Minibinder substitutions against a Panacea domain-containing protein

A phenylalanine at the start of the target's last helix is the landmark of this site, with side chains from both binder helices gathered around it. The target is a Panacea domain-containing protein from Coriobacteriales, and the binder is 64 residues long, two helices joined by a loop. Every structure and binding change here is computed by a model, not measured.

Target sequence: MRAVDVANYLVERWGRYCPATIHKLNRLVYLVQAEAIATTGEPLFEDRIEAWQCGPVVPAVIHAFGEWGGTAITEPTEHVKVKPDAACLIDSVAEKYGPLSAFDLVSLVRRPGGAWARVYAPGREAEITFDAIKASAVVSADASRPEPFSATLDAVARNMPRALKMLETS

Starting binder: MSREEKKEELKKELEENKKKAEERIEQIKEWKKNSDNLTDEEFEKGMKQFSDALKDVKEILKKL

Co-folded model of the target and the binder:
Amino acid sequence: MRAVDVANYLVERWGRYCPATIHKLNRLVYLVQAEAIATTGEPLFEDRIEAWQCGPVVPAVIHAFGEWGGTAITEPTEHVKVKPDAACLIDSVAEKYGPLSAFDLVSLVRRPGGAWARVYAPGREAEITFDAIKASAVVSADASRPEPFSATLDAVARNMPRALKMLETS
Amino acid sequence: MSREEKKEELKKELEENKKKAEERIEQIKEWKKNSDNLTDEEFEKGMKQFSDALKDVKEILKKL
Repeated sequence: MRAVDVANYLVERWGRYCPATIHKLNRLVYLVQAEAIATTGEPLFEDRIEAWQCGPVVPAVIHAFGEWGGTAITEPTEHVKVKPDAACLIDSVAEKYGPLSAFDLVSLVRRPGGAWARVYAPGREAEITFDAIKASAVVSADASRPEPFSATLDAVARNMPRALKMLETS
Repeated sequence: MSREEKKEELKKELEENKKKAEERIEQIKEWKKNSDNLTDEEFEKGMKQFSDALKDVKEILKKL
């Protein structure tokens, strides 16, 4: 398969459930490859993945969907027939990671011990190789996720009424 | 627990909320430096949400 085939499948099959900008789509495509290597020992696609400052980038996906800019991608560039095993893998990734916000996806793919963190060097667009992904804690079915960004806002929201009450005399 | 003990516990929680909100703001700014990772809309929304929360926490901590 090509990385663009994965991207088109995600947009067509999952776009209504998990709307994605080009950045979110790109990260989901990376996570599909990471899952493929973790579960089957083989890459799903051979396209280059690069370590950029904010995370993994699949340049082929960026080039294919660039016209969408910052808007949610609602149409694939082409219809893709996907083999059942690949479809099952992509669906699993979409179900697990598709509901995450853009912030949470950035935090996940940049996490310490992940493939990106092992490769990234400022000023270089180094390839995130098969070996880097295979060695990654993310690839090894990491059950520990970074805390959601919304948890910070939720904690503040819980504490504001308590604080206001503490300031009152009655 | 006494009122003073409850107040001190709440101040500690609010200081942690402040620290975390400051961290989230810096993370969002770092990610936006390379615009390819966040849209302008995602950046502005995140910055507003966390900056408003941080402002509220700072003001309440001053009064406690």

The binder's helices lie along the target from that landmark, Phe149, to Leu167, while its loop reaches target His23 and Arg27. Numbers above 64 always belong to the target, and lower ones to the binder unless marked otherwise. Each mutant is built on, and compared with, the template: the best design so far.

Mutant 1. Looking at Leu14→Ala/Arg24→Pro/Lys63→Met today. Predicted call: greatly reduces binding. In the template, Arg24 hydrogen-bonds to the backbone of Glu147 and rests on Phe149, Lys63 lies against Leu167, and Leu14 only grazes the target. The mutant cannot be placed reliably. Proline likely distorts the first helix as well as removing the arginine's bond, though its share of the loss is not isolated.

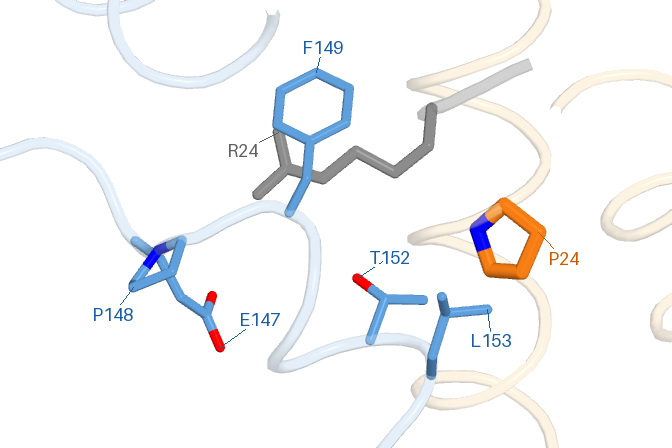
Arg24→Pro laid onto the template's pose, with the old side chain gray, the new one orange, and target residues including Glu147 and Phe149 blue. Dashes in these pictures mark polar contacts in a single prediction; the description keeps to bonds found in a majority of the models.

Mutant 2. Here's my read on Trp31→Phe: a predicted gain in affinity. Late in the first helix, tryptophan contacts target Cys54, Phe103, Val106, Ser107 and Phe149. Phenylalanine keeps just the hydrophobic trio of Phe103, Val106 and Phe149, while Arg24 gains hydrogen bonds to Thr152 and the Pro148 backbone. The smaller ring may let the helix settle more closely. This mutant becomes the template.

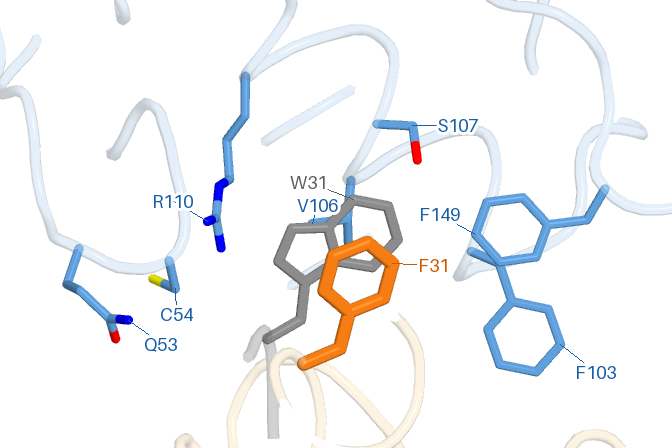
Trp31→Phe among target Cys54, Phe103, Val106, Ser107 and Phe149.

Mutant 3. Carrying Glu30→Thr/Leu38→Phe/Ile60→Glu, the binder is predicted to bind worse than the template. Thr30 gives up a salt bridge to Arg110 and a hydrogen bond to target Gln53. Phe38 keeps leucine's partners, Ala102 and Phe103. In the second helix, Glu60 retains Met160 and Ala163 but loses Leu164 and Leu167, and a carboxylate on this nonpolar patch is plausibly costly.

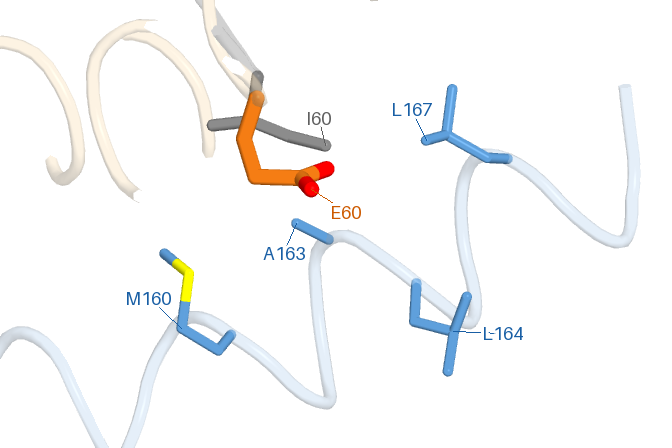
Ile60→Glu beside target Met160, Ala163, Leu164 and Leu167.

Mutant 4. Predicted affinity class for Glu13→Lys/Glu30→Gly/Glu42→His: severely compromised. Glu13 forms a salt bridge with Arg162, whereas Lys13 brings a like charge close to it. Gly30 drops the bridge to Arg110, and His42 only skims Ala102, which glutamate lies against. Losing two charge pairs while adding repulsion and a helix-weakening glycine could together explain the drop.

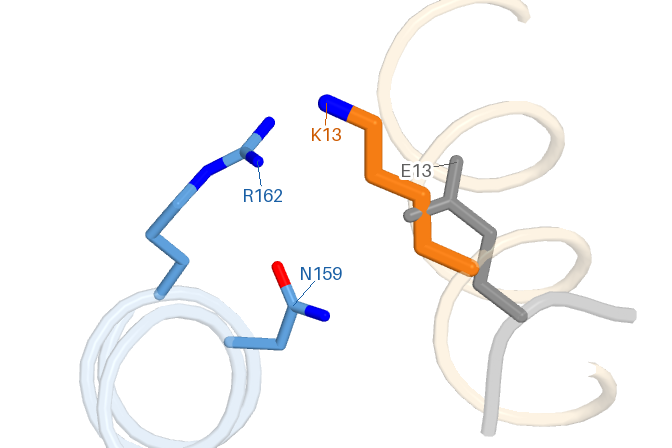
Glu13→Lys near target Asn159 and Arg162.

Mutant 5. If we introduce Asn17→Trp/Gln27→Ile/Asn37→Ile, what we expect is much looser binding. In the template, Asn17 hydrogen-bonds to Asn159, Gln27 leans on Phe149, and Asn37 in the loop hydrogen-bonds to target Arg27. All three amides give way to hydrophobic side chains, but no dependable complex emerges, so the contacts cannot say which matters most.

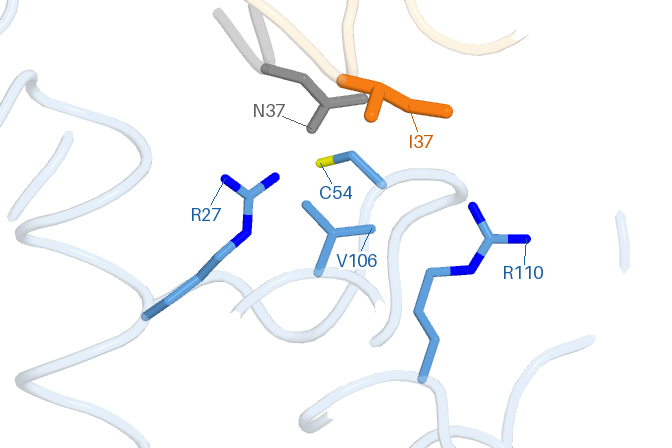
Asn37→Ile with target Arg27, Cys54, Val106 and Arg110.

Mutant 6. Looking at Ala21→Leu/Glu30→Gln/Gln49→Arg. Predicted call: reduces binding. Leu21 reaches Thr152 and Val156, where alanine hardly meets the target, but Asn17 loses Ala155 and Ala53 loses Val156, suggesting crowding. Neutral Gln30 holds neither of glutamate's polar contacts. Arg49 sits on Leu153 as glutamine does.

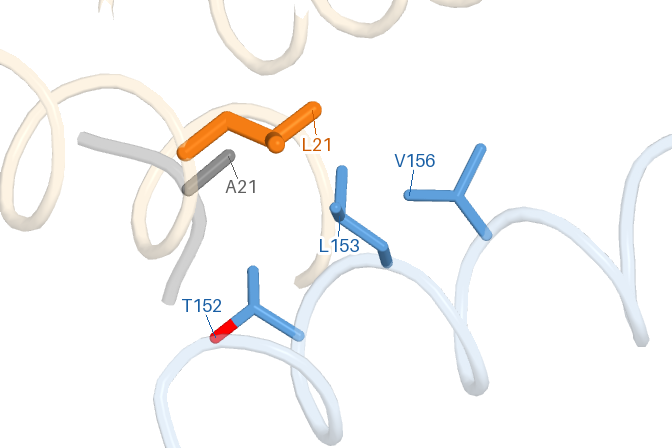
Ala21→Leu facing target Thr152, Leu153 and Val156.

Mutant 7. My read on Arg24→Leu/Thr39→Ser/Lys63→Leu: a large loss in predicted affinity. The mutant has no trustworthy placement, leaving only the old contacts as a guide. Thr39 is marginal and Lys63 touches Leu167, whereas Arg24 hydrogen-bonds to Glu147, Pro148 and Thr152. A leucine side chain can make none of those bonds, so I suspect position 24.

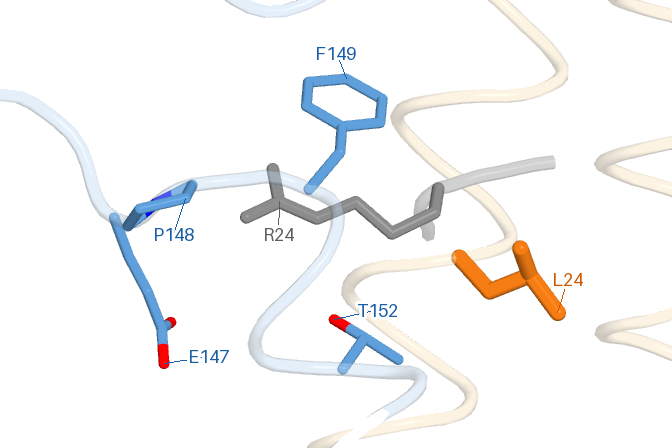
Arg24→Leu laid onto the template's pose, near target Glu147, Pro148, Phe149 and Thr152.

Mutant 8. Carrying Ser35→Gly/Asp36→Met/Asn37→Gly, the binder is modelled as binding better than the template. Asp36 engages target His23, while Met36 spreads over target Gln53, Cys54, Val106 and Arg110. Its backbone also hydrogen-bonds to target Arg27, formerly Asn37's partner. The glycines make little contact but may let the loop turn to seat the methionine. The gain comes despite Glu30 losing its polar contacts, and all three substitutions enter the template.

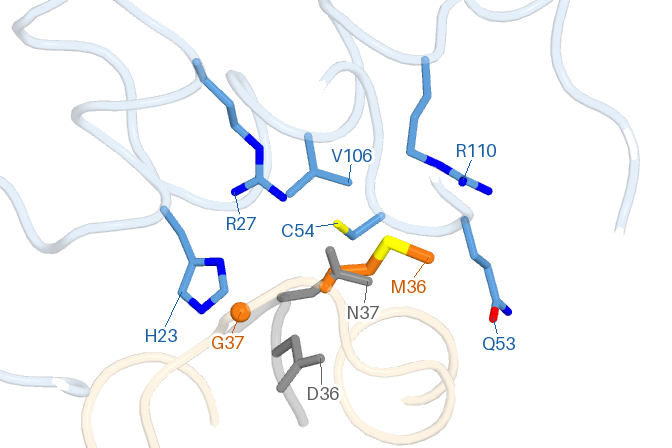
Asp36→Met/Asn37→Gly, with the old binder laid onto the new pose, near target His23, Arg27, Gln53, Cys54, Val106 and Arg110.

Mutant 9. Computed affinity class for Arg3→Phe/Arg24→Asp/Met36→Glu: heavily compromised. Phe3 stays against Met166 and Ser170 but lacks arginine's hydrogen bonds to Thr169 and the Met166 backbone. Asp24 bonds to Thr152 instead of the Glu147 and Pro148 backbone. Glu36 picks up target His23 and Trp52 but leaves target Gln53, Val106 and Arg110. With three regions disturbed, the cause is unresolved.

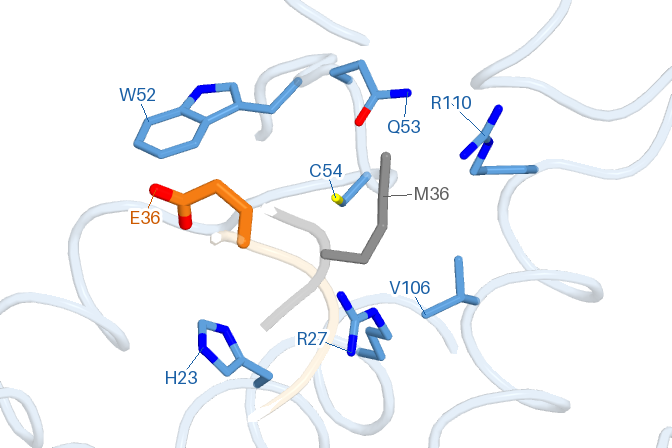
Met36→Glu among target His23, Arg27, Trp52, Cys54, Val106 and Arg110.

Mutant 10. If we introduce Leu14→Ala alone, the prediction is looser binding. Neither side chain does more than brush the target near Asn159, yet Asn17 loses its hydrogen bond to that residue, and Leu10 trades Asn159 and Ala163 for Met166. I infer that Leu14 helps position its neighbours on the first helix.

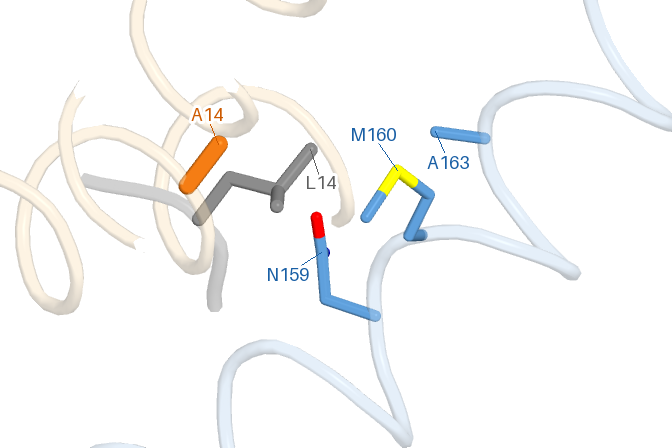
Leu14→Ala near target Asn159, Met160 and Ala163.

Mutant 11. Today it is Phe50→Val/Ala53→Val/Asp56→Lys. Predicted call: sharply reduces binding. From the second helix, Phe50 spans Phe149, Thr152 and Leu153, while valine reaches only Phe149. Val53 adds Leu153 to its Val156 contact, and Lys56 largely lets go of Met160. Gln27 and Phe31 also lose Phe149, suggesting that the whole cluster around that ring loosens.

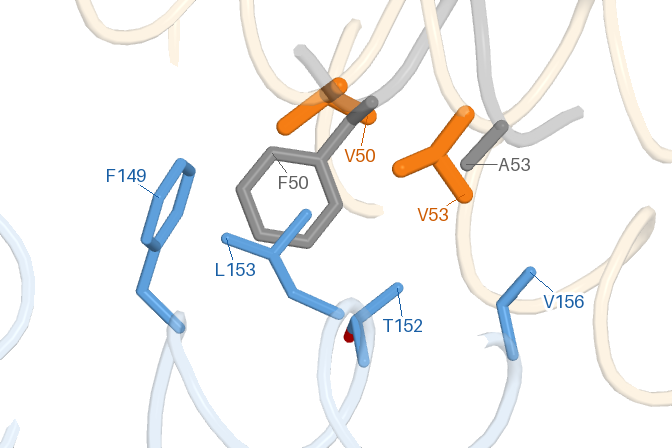
Phe50→Val/Ala53→Val with target Phe149, Thr152, Leu153 and Val156.

Mutant 12. Here's my read on Arg24→Ile: a large predicted loss in affinity. Isoleucine preserves the packing against Phe149 and Thr152, and no contact changes elsewhere. What disappears is the hydrogen bonding to the backbone of Glu147 and Pro148. This single substitution argues that those loop carbonyls need a donor, and that hydrophobic contact cannot compensate.

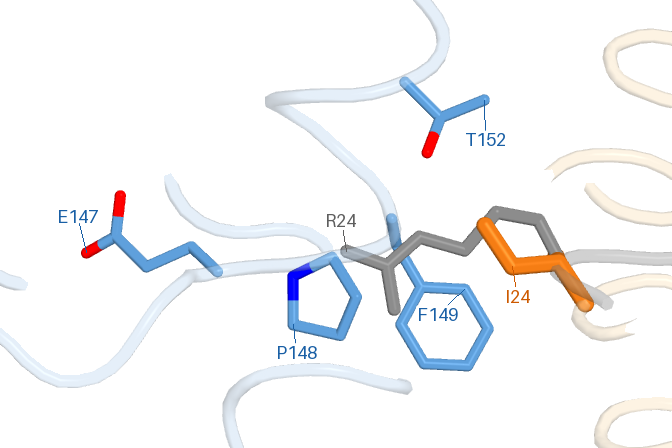
Arg24→Ile beside target Glu147, Pro148, Phe149 and Thr152.

Mutant 13. Carrying Lys7→Arg/Glu13→Asp/Leu38→Ile, the binder is predicted to bind better than the template. Arg7 keeps Met166, Asp13 keeps the salt bridge to Arg162, and Ile38 keeps Phe103 while releasing Ala102. Elsewhere, Arg24 regains its bond to Thr152, Glu30 regains Arg110, and Met36 shifts from target Cys54 and Val106 toward target His23. The benefit may be indirect, and no one substitution can claim it. All three join the template.

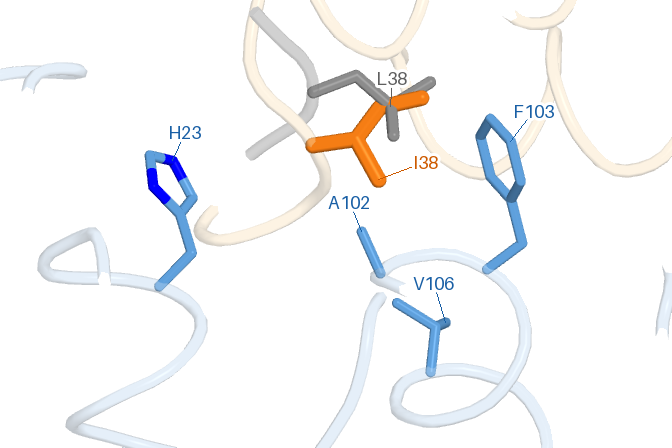
Leu38→Ile near target His23, Ala102, Phe103 and Val106.

Mutant 14. Predicted affinity class for Leu14→Tyr/Arg24→Lys/Glu42→Trp: badly compromised. No convincing bound arrangement is found. Lysine keeps the charge but lacks arginine's branched group of donors, which serves Glu147, Pro148 and Thr152 at once. Bulky rings at position 14, near Asn159, and position 42, against Ala102, could also be responsible.

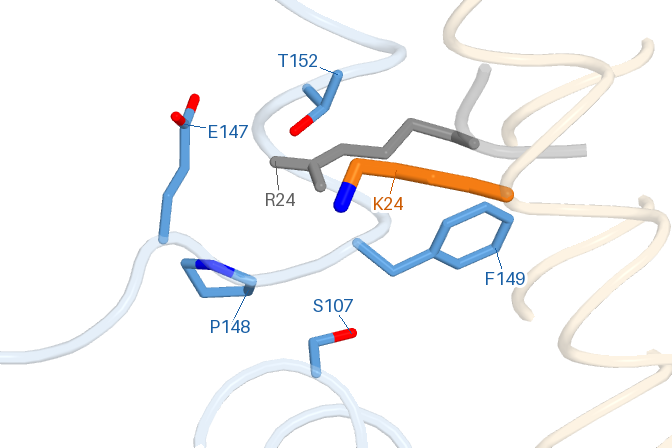
Arg24→Lys with target Ser107, Glu147, Pro148, Phe149 and Thr152.

Mutant 15. If we introduce Arg7→Leu/Arg24→Gly/Gly37→His, we expect far looser binding. Gly24 forfeits all of the arginine's hydrogen bonds and scarcely reaches Phe149, and Leu7 withdraws from Met166. His37 exchanges glycine's backbone bond to target Arg27 for a bond to target His23 and contact with target Cys54. The loss fits mutant 12, though the other substitutions may contribute.

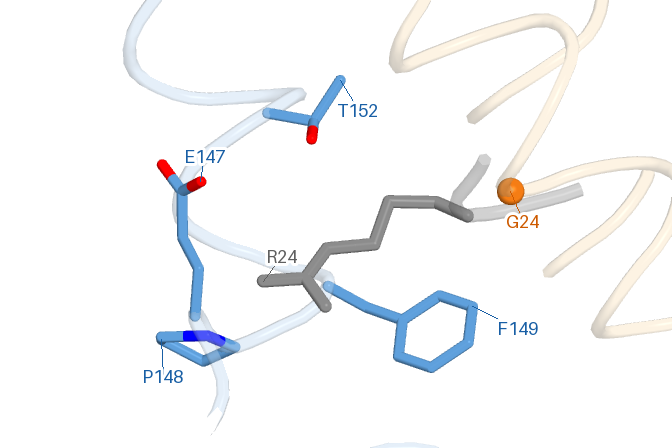
Arg24→Gly opposite target Glu147, Pro148, Phe149 and Thr152.

Mutant 16. Looking at Gln49→Glu/Phe50→Asn/Lys63→Tyr today. Predicted call: reduces binding. Glu49 and Tyr63 keep the existing contacts with Leu153 and Leu167. Small, polar Asn50 loses Phe149 and Thr152 and only grazes Leu153, while Arg24 also loses Thr152. As in mutant 11, removing the ring probably leaves this hydrophobic surface poorly covered.

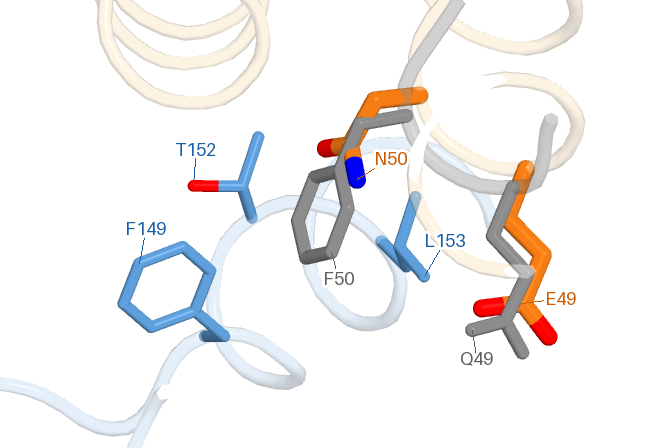
Gln49→Glu/Phe50→Asn beside target Phe149, Thr152 and Leu153.

Mutant 17. My read on Asn17→Phe: a loss in computed affinity. The ring contacts Ala155, Val156 and Asn159 but cannot reproduce asparagine's hydrogen bond to Asn159. Two turns along the helix, Arg24 loses its bonds to Pro148 and Thr152, so the extra bulk may nudge the helix out of place.

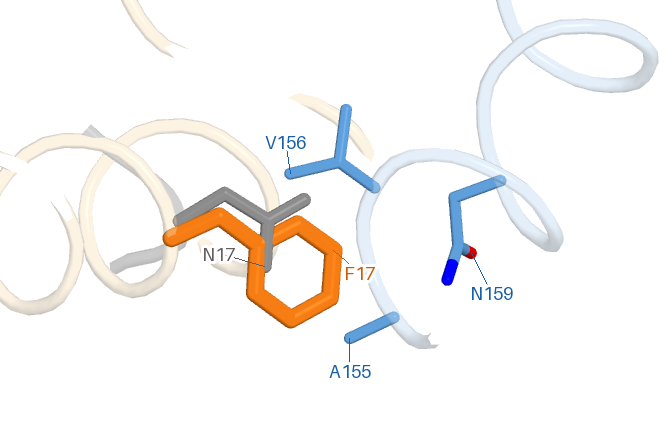
Asn17→Phe facing target Ala155, Val156 and Asn159.

The best design is mutant 13, predicted to bind far better than the starting binder through a confidently modelled interface. It carries Lys7→Arg/Glu13→Asp/Trp31→Phe/Ser35→Gly/Asp36→Met/Asn37→Gly/Leu38→Ile.

Final binder: MSREEKREELKKDLEENKKKAEERIEQIKEFKKNGMGITDEEFEKGMKQFSDALKDVKEILKKL

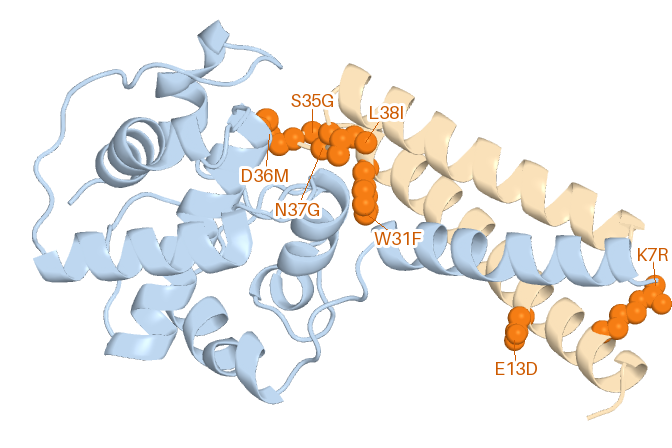
The final complex, with the target pale blue, the binder pale orange, and side chains that differ from the start as orange spheres.

Against this target, the predictions favor a hydrophobic cluster around Phe149, flanked by well-placed polar contacts. The clearest preference is arginine at binder position 24, bonding to Thr152 and the backbone of Glu147 and Pro148. Every mutant replacing it fares far worse, although only isoleucine is tested alone. Nearby, phenylalanine is preferred to tryptophan at 31, and both mutants lacking Phe50 fall behind.

Along the target's last helix, the favored designs keep Asn17 for Asn159, leucine at 14 as apparent support, an acid at 13 for Arg162, and hydrophobic Ile60 by Met160 and Leu167. In the loop, they favor methionine at 36 between two glycines, a combination tested only together. In the final model, that methionine nestles among target Ile22, His23, Trp52, Val57 and Ile62, while the loop backbone hydrogen-bonds to target Arg27.

The predictions argue against trading the hydrogen bonds at 17 or 24 for hydrophobic bulk, and against trimming Leu14 merely because it makes little contact. More tentatively, since the evidence comes from combined substitutions, they disfavor positive charge beside Arg162, a carboxylate at 60, removal of the acid at 30, and proline or glycine within the first helix.